A minibinder against a Bacteroidota toxin

The binder covers a mostly helical surface of a toxin from Bacteroidota, where aromatic and aliphatic side chains lie among acidic ones, with a stretch of strand at one edge. All structures and binding outcomes here are computed, and none comes from an assay.

The target, which may be a single domain of the toxin: MNFKLSKEAEKDAENIWLYTHENWSIEQAERYLNLIFDEIDYLCLKPKSGFEFGNMRDGYWRSKVKSHYIYYKINLKENELEIIRILHEMMHVENQLGRS

The starting design, a 75-residue minibinder: MTDEDLEEALRRAHELLEGVPAANAERERRGEPLSDPADDAAMRRMIERLEEVERANNDTQVKGYLIALRALLSQ

The predicted pose of the binder on its target:
Amino acid sequence: MNFKLSKEAEKDAENIWLYTHENWSIEQAERYLNLIFDEIDYLCLKPKSGFEFGNMRDGYWRSKVKSHYIYYKINLKENELEIIRILHEMMHVENQLGRS
Amino acid sequence: MTDEDLEEALRRAHELLEGVPAANAERERRGEPLSDPADDAAMRRMIERLEEVERANNDTQVKGYLIALRALLSQ
Repeated sequence: MNFKLSKEAEKDAENIWLYTHENWSIEQAERYLNLIFDEIDYLCLKPKSGFEFGNMRDGYWRSKVKSHYIYYKINLKENELEIIRILHEMMHVENQLGRS
Repeated sequence: MTDEDLEEALRRAHELLEGVPAANAERERRGEPLSDPADDAAMRRMIERLEEVERANNDTQVKGYLIALRALLSQ
């Protein structure tokens, strides 16, 4: 299936790149971002390889890449993987995803 | 865009991501201006090109380079 990053997920990825660049190196920033997108590619092939979490009506999934979780939804009708957020594993996800 | 055009665009994007920070670091050591307007313009043109590719076909490699270029340009 295809993927779509939310605006928030794009910003999350930019911040991960900037943080890694500032604290490690440009090479490590590129490597970490590549790992995130390699996992997104894998999830596009096997969307249910992650972990379903939260309320079943919400339909949220997550998959871990190093110290971050990729939070996503599976849109079978549009054949699309919706990347909602890419958050550090220590964050409280309820506060980051909203409550609707 | 052909597969060969995409491969060349991705190769050029990779070269910018490696080359621009290295050039900026060298200028900083010499006490010169920290950025080169030509590099900024090249990164903006590459972003526009990759955005066009993204509209035609979502590709994780293209998205990854877009994110990295946008982040670098925002510094």

At the start, binder helix 3 supplies most of the interface. Its T60 meets target F3, F37 and D41, its I67 rests against target A13, E14, L33 and F37, and its A68, A71 and L72 gather around target W17. Each candidate is made from, and compared with, the best design so far, called the reference.

1. Introducing L17→S, D59→E, I67→F and A68→M into the binder sharply decreases its predicted affinity. No reliable pose emerges. Binder L17 and D59 only graze the target in the reference, whereas I67 and A68 sit against its hydrophobic face. Larger side chains there may crowd helix 3 off the surface, though no replacement is isolated. The starting design remains the reference.

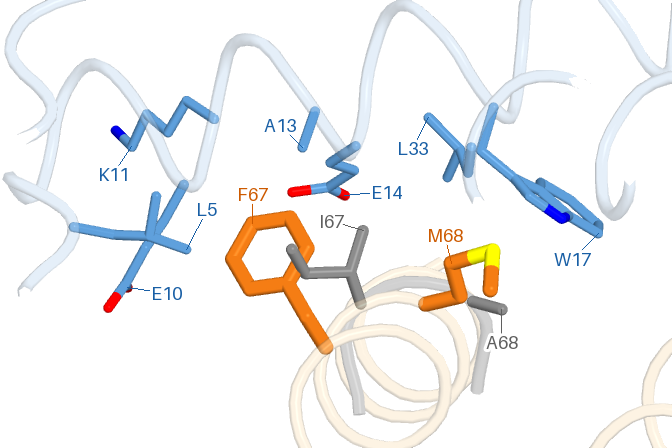
Binder I67→F and A68→M near target A13, E14, W17 and L33, with old side chains gray, new ones orange and target residues blue. These views use one predicted model apiece and draw its polar contacts as dashes; the discussion ignores those that don't recur across predictions.

2. For the S35→I variant, the computed verdict is an improved binder. Neither side chain at this loop position keeps contact with the target, so local contacts do not explain the gain. The pose shifts: binder M1 reaches target E10, binder R45 pairs with target E30, and binder M46 settles on target W17, while binder K63 leaves target E10 and F37. S35→I is carried forward.

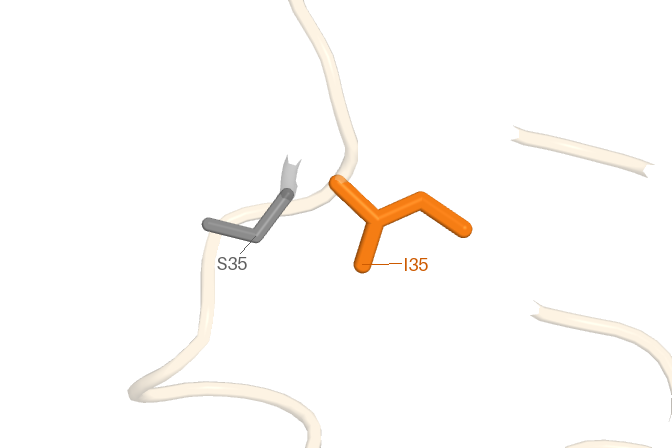
Binder S35→I, with the old binder laid onto the new pose and no target residue close enough to draw.

3. If A68→S is introduced, binding is predicted to weaken. Both side chains lie against target W17 from helix 3, and a hydroxyl plausibly suits that ring less well than a plain methyl group. Contacts also rearrange elsewhere, with binder Y65 losing its hydrogen bond to target E30. The reference keeps alanine.

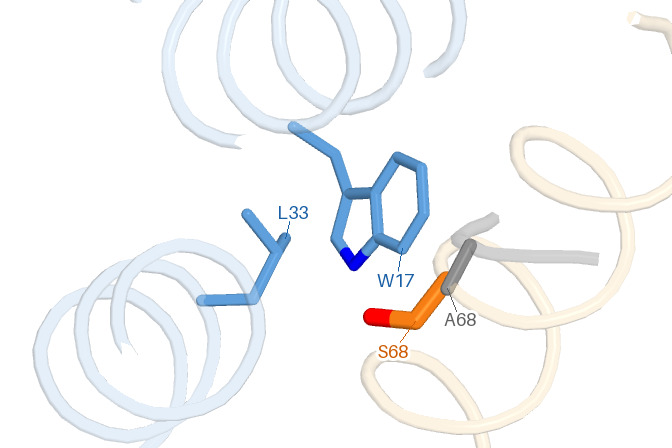
Binder A68→S beside target W17 and L33.

4. Taken as a set, R45→N, G64→I and R70→Y appear to disfavor binding in the model. Binder I64 adds packing against target L33, N34 and F37. However, the salt bridges from binder R45 to target E27 and E30 disappear, as do those from binder R70 to target E10 and E14. Lost charge pairing may outweigh the added packing, and the set is dropped.

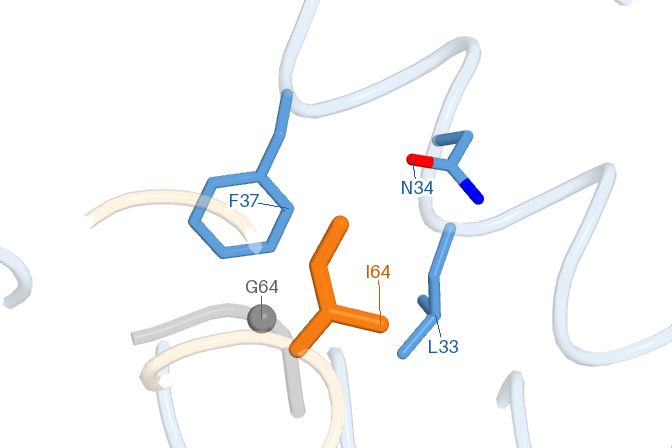
Binder G64→I beside target L33, N34 and F37.

5. Following D5→F, Y65→R and L72→V, the binder is expected to bind far less tightly. It cannot be placed with confidence. In the reference, binder Y65 hydrogen-bonds to target E30 and binder L72 leans on target W17, while binder D5 has no lasting contact. Valine is shorter than leucine and less suited to a helix, which could contribute. The reference stands.

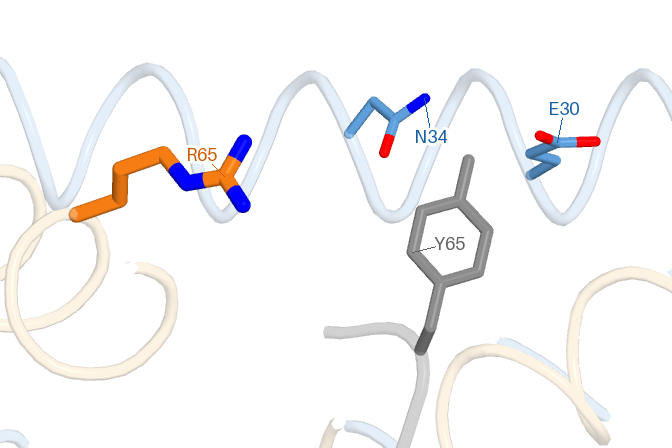
Binder Y65→R near target E30 and N34, with the variant laid onto the earlier design's pose.

6. With G64→R included, the binder is predicted to track the reference closely. Glycine on helix 3 only skims target L33 and F37, whereas arginine lies along both and hydrogen-bonds to target N34. Meanwhile, binder R45 and R49 lose their salt bridges to target E30, so gains and losses may cancel. The candidate is not adopted.

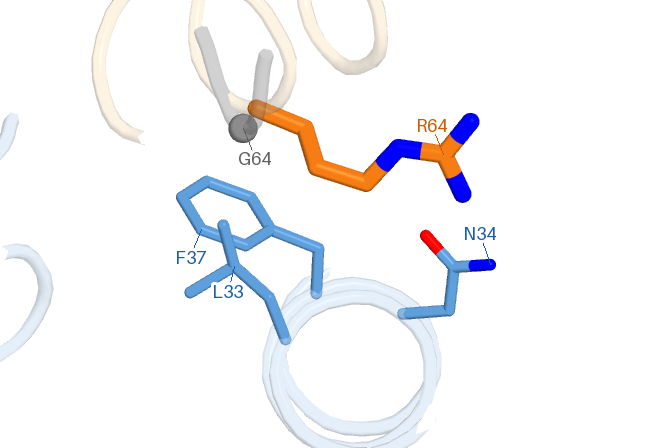
Binder G64→R beside target L33, N34 and F37.

7. Introducing A22→Q, M46→F, G64→R and A68→S increases predicted affinity. Binder R64 lies against target L33 and F37, hydrogen-bonds to target N34, and engages both the charge and the backbone of target E30. Binder residue 68 trades packing on target W17 for a hydrogen bond to that same glutamate. On helix 2, binder F46 covers target W17 and E30, where methionine meets W17 and I26. Binder Q22 makes no steady contact.

The binder's hold on target E30 is thus rebuilt, as its R45, R49 and Y65 give up their polar bonds to it. Since neither G64→R nor A68→S helps alone, the gain may come from cooperation or from the other replacements, most plausibly the phenylalanine. All four are carried forward.

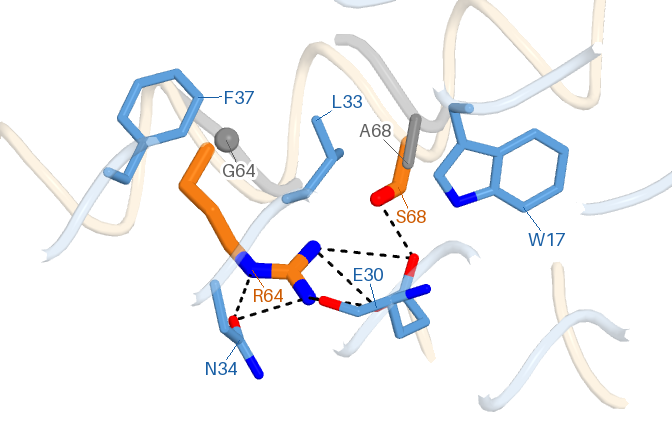
Binder G64→R and A68→S among target W17, E30, L33, N34 and F37.

8. For the variant with M1→G, F46→V, T60→N and R70→Y, the predicted verdict is a severely impaired binder. Binder G1 lets go of target E10, and binder V46 falls short of target W17. Binder N60 keeps target F3 but loses F37 and D41, while binder Y70 lacks the charge to pair with target E10 and E14. With contacts thinning at every replaced position, the blame cannot be divided. None is kept.

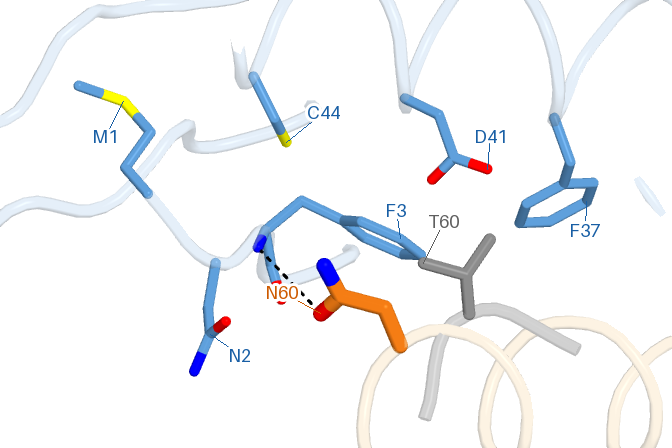
Binder T60→N near target F3, F37 and D41.

9. If S74→A is introduced, modelled binding stays about the same. The serine, near the end of helix 3, only brushes target L18, and alanine has no lasting contact. Binder Q75 also slips off target L18, suggesting that this edge contributes little. The reference is unchanged.

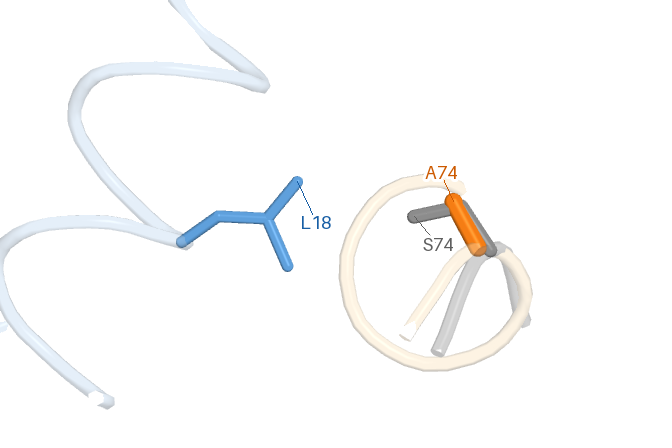
Binder S74→A near target L18.

10. Taken together, D39→N, F46→Q and R64→A appear to disfavor binding strongly in the prediction. No dependable pose is found. Binder D39 is peripheral, but the other replacements remove the aromatic ring beside target W17 and the arginine that spans target E30, L33, N34 and F37. Those losses are the likelier cause, and the reference stands.

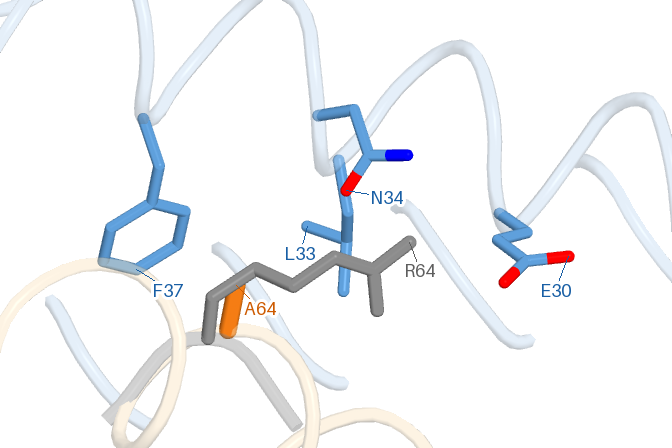
Binder R64→A beside target E30, L33, N34 and F37.

11. Following A38→D, D39→Q and T60→S, the binder is predicted to bind more tightly. On helix 2, binder D38 now grazes target I26, and binder Q39 stays as lightly engaged with target H21 and I26 as the aspartate it replaces. Binder S60 keeps the packing on target F3 and the hydrogen bond to target D41, but loses target F37. These small changes do not explain the gain. All three replacements enter the reference.

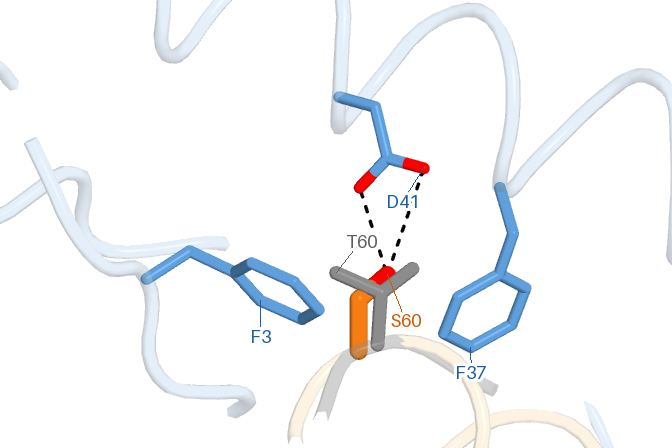
Binder T60→S beside target F3, F37 and D41.

12. With Q75→S included, the binder is expected to match the reference closely. The terminal glutamine rests on target L18 and hydrogen-bonds to target H21, while serine scarcely reaches the leucine. Contacts from a chain end, which is often mobile, may be worth little. Glutamine is retained.

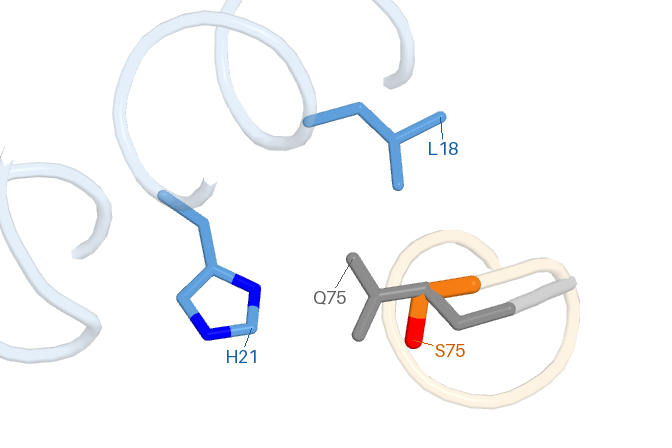
Binder Q75→S near target L18 and H21.

13. Introducing A23→S, Q39→E, F46→M and S68→A greatly decreases predicted affinity. Binder S23 stays clear of the target and binder E39 gains packing on target I26, but binder M46 only skims target W17 and E30. Binder A68 returns to target W17, giving up the hydrogen bond to target E30. Binder R64 leaves that glutamate's backbone and pairs with target D38 and D41. This suggests, without isolating either, that binder F46 and S68 help position the arginine. The candidate is set aside.

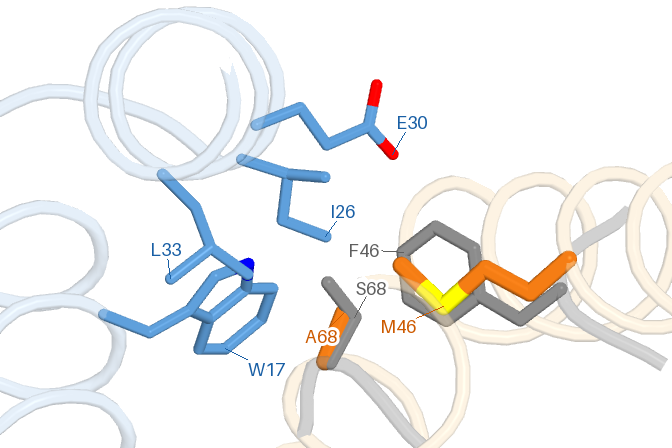
Binder F46→M and S68→A among target W17, I26, E30 and L33.

14. For the variant with L16→M, E54→R and Q75→S, the computed verdict is an impaired binder. Binder S75 again loosens contact with target L18 and H21, a change that is neutral alone. Suspicion therefore falls on the other replacements or the combination, although binder positions 16 and 54 have no steady target contact before or after. The effect may be indirect, as binder R64 abandons target E30 and L33 for target D38. The reference stands.

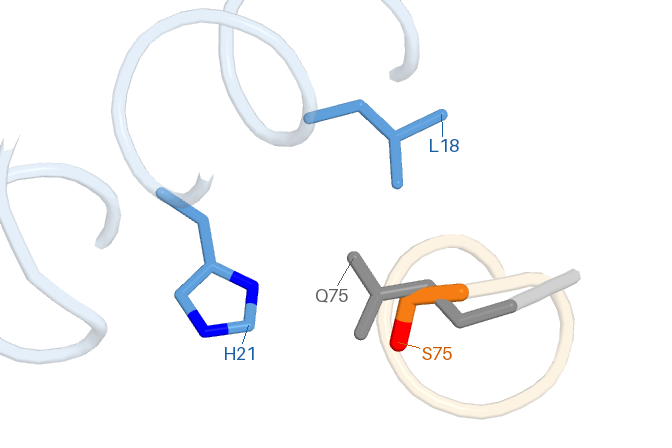
Binder Q75→S with target L18 and H21.

15. If D38→I, R70→H and L72→H are introduced, binding is predicted to weaken greatly. Histidine, shorter than arginine and mostly uncharged, loses the salt bridges from binder position 70 to target E10 and E14. Binder H72 hardly meets target W17, and binder I38 has no lasting contact. The pose shifts and binder M1 leaves target E10, perhaps because helix 3 is less well anchored. Nothing is carried forward.

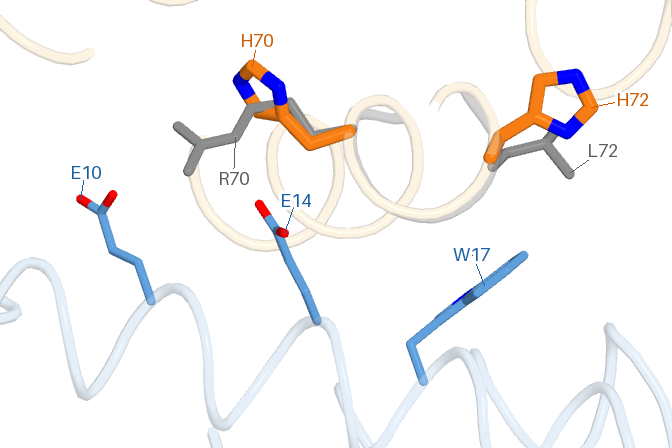
Binder R70→H and L72→H near target E10, E14 and W17.

16. Taken as a group, M1→L, S60→Q and R64→Y appear strongly unfavorable to modelled binding. No trustworthy pose results, so explanations rest on the reference, where binder M1 holds target E10. Glutamine may be too long for the site by target F3 and D41, and tyrosine cannot reproduce the salt bridge to target E30. The reference is retained.

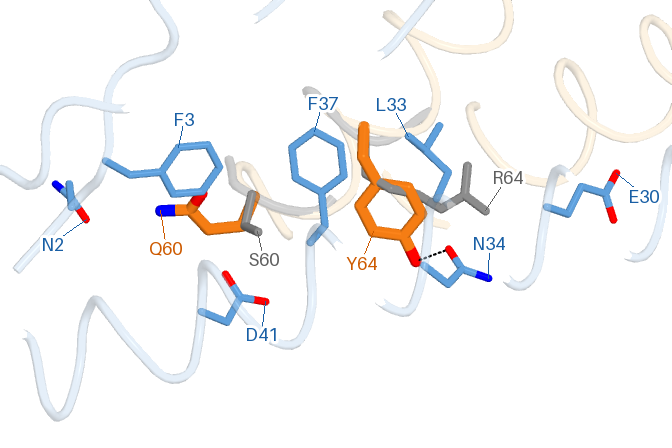
Binder R64→Y and S60→Q among target F3, E30, L33, N34, F37 and D41.

The best design overall is candidate 11, which carries A22→Q, S35→I, A38→D, D39→Q, M46→F, T60→S, G64→R and A68→S. It is predicted to bind far better than the start, and its interface is modelled with confidence.

Its sequence: MTDEDLEEALRRAHELLEGVPQANAERERRGEPLIDPDQDAAMRRFIERLEEVERANNDSQVKRYLISLRALLSQ

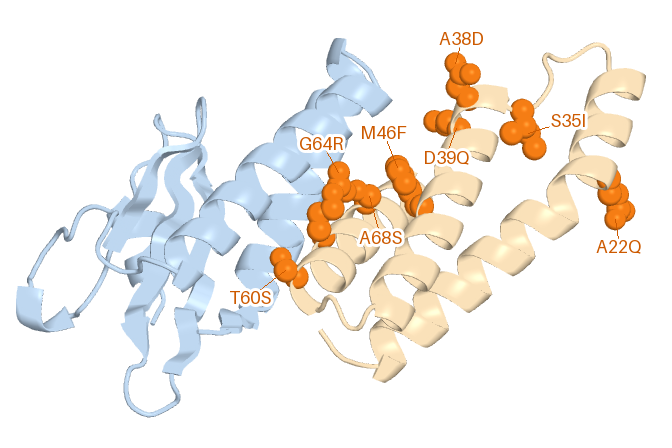
The whole final complex, with the target pale blue, the binder pale orange and side chains that differ from the start as orange spheres.

The predictions favor a binder that covers the target's hydrophobic face and pairs with the acids around it. On helix 3, nonpolar I67, A71 and L72 cover target W17, L18, L33 and F37, and positively charged R70 meets target E10 and E14. A small hydroxyl side chain at binder position 60 suits target F3 and D41. Around target W17 and E30, the favored arrangement combines the binder's aromatic F46, long cationic R64 and hydrogen-bonding S68, best treated as a unit because the latter two bring no gain singly. Away from the interface, binder I35 is the only replacement shown to help alone, apparently through the pose.

Binder positions 74 and 75 tolerate the smaller side chains tried. The predictions disfavor sets that add bulk at binder positions 60, 67 or 68, remove the arginine at 64 or 70, or replace F46 or L72, although each of these warnings rests on several replacements made together.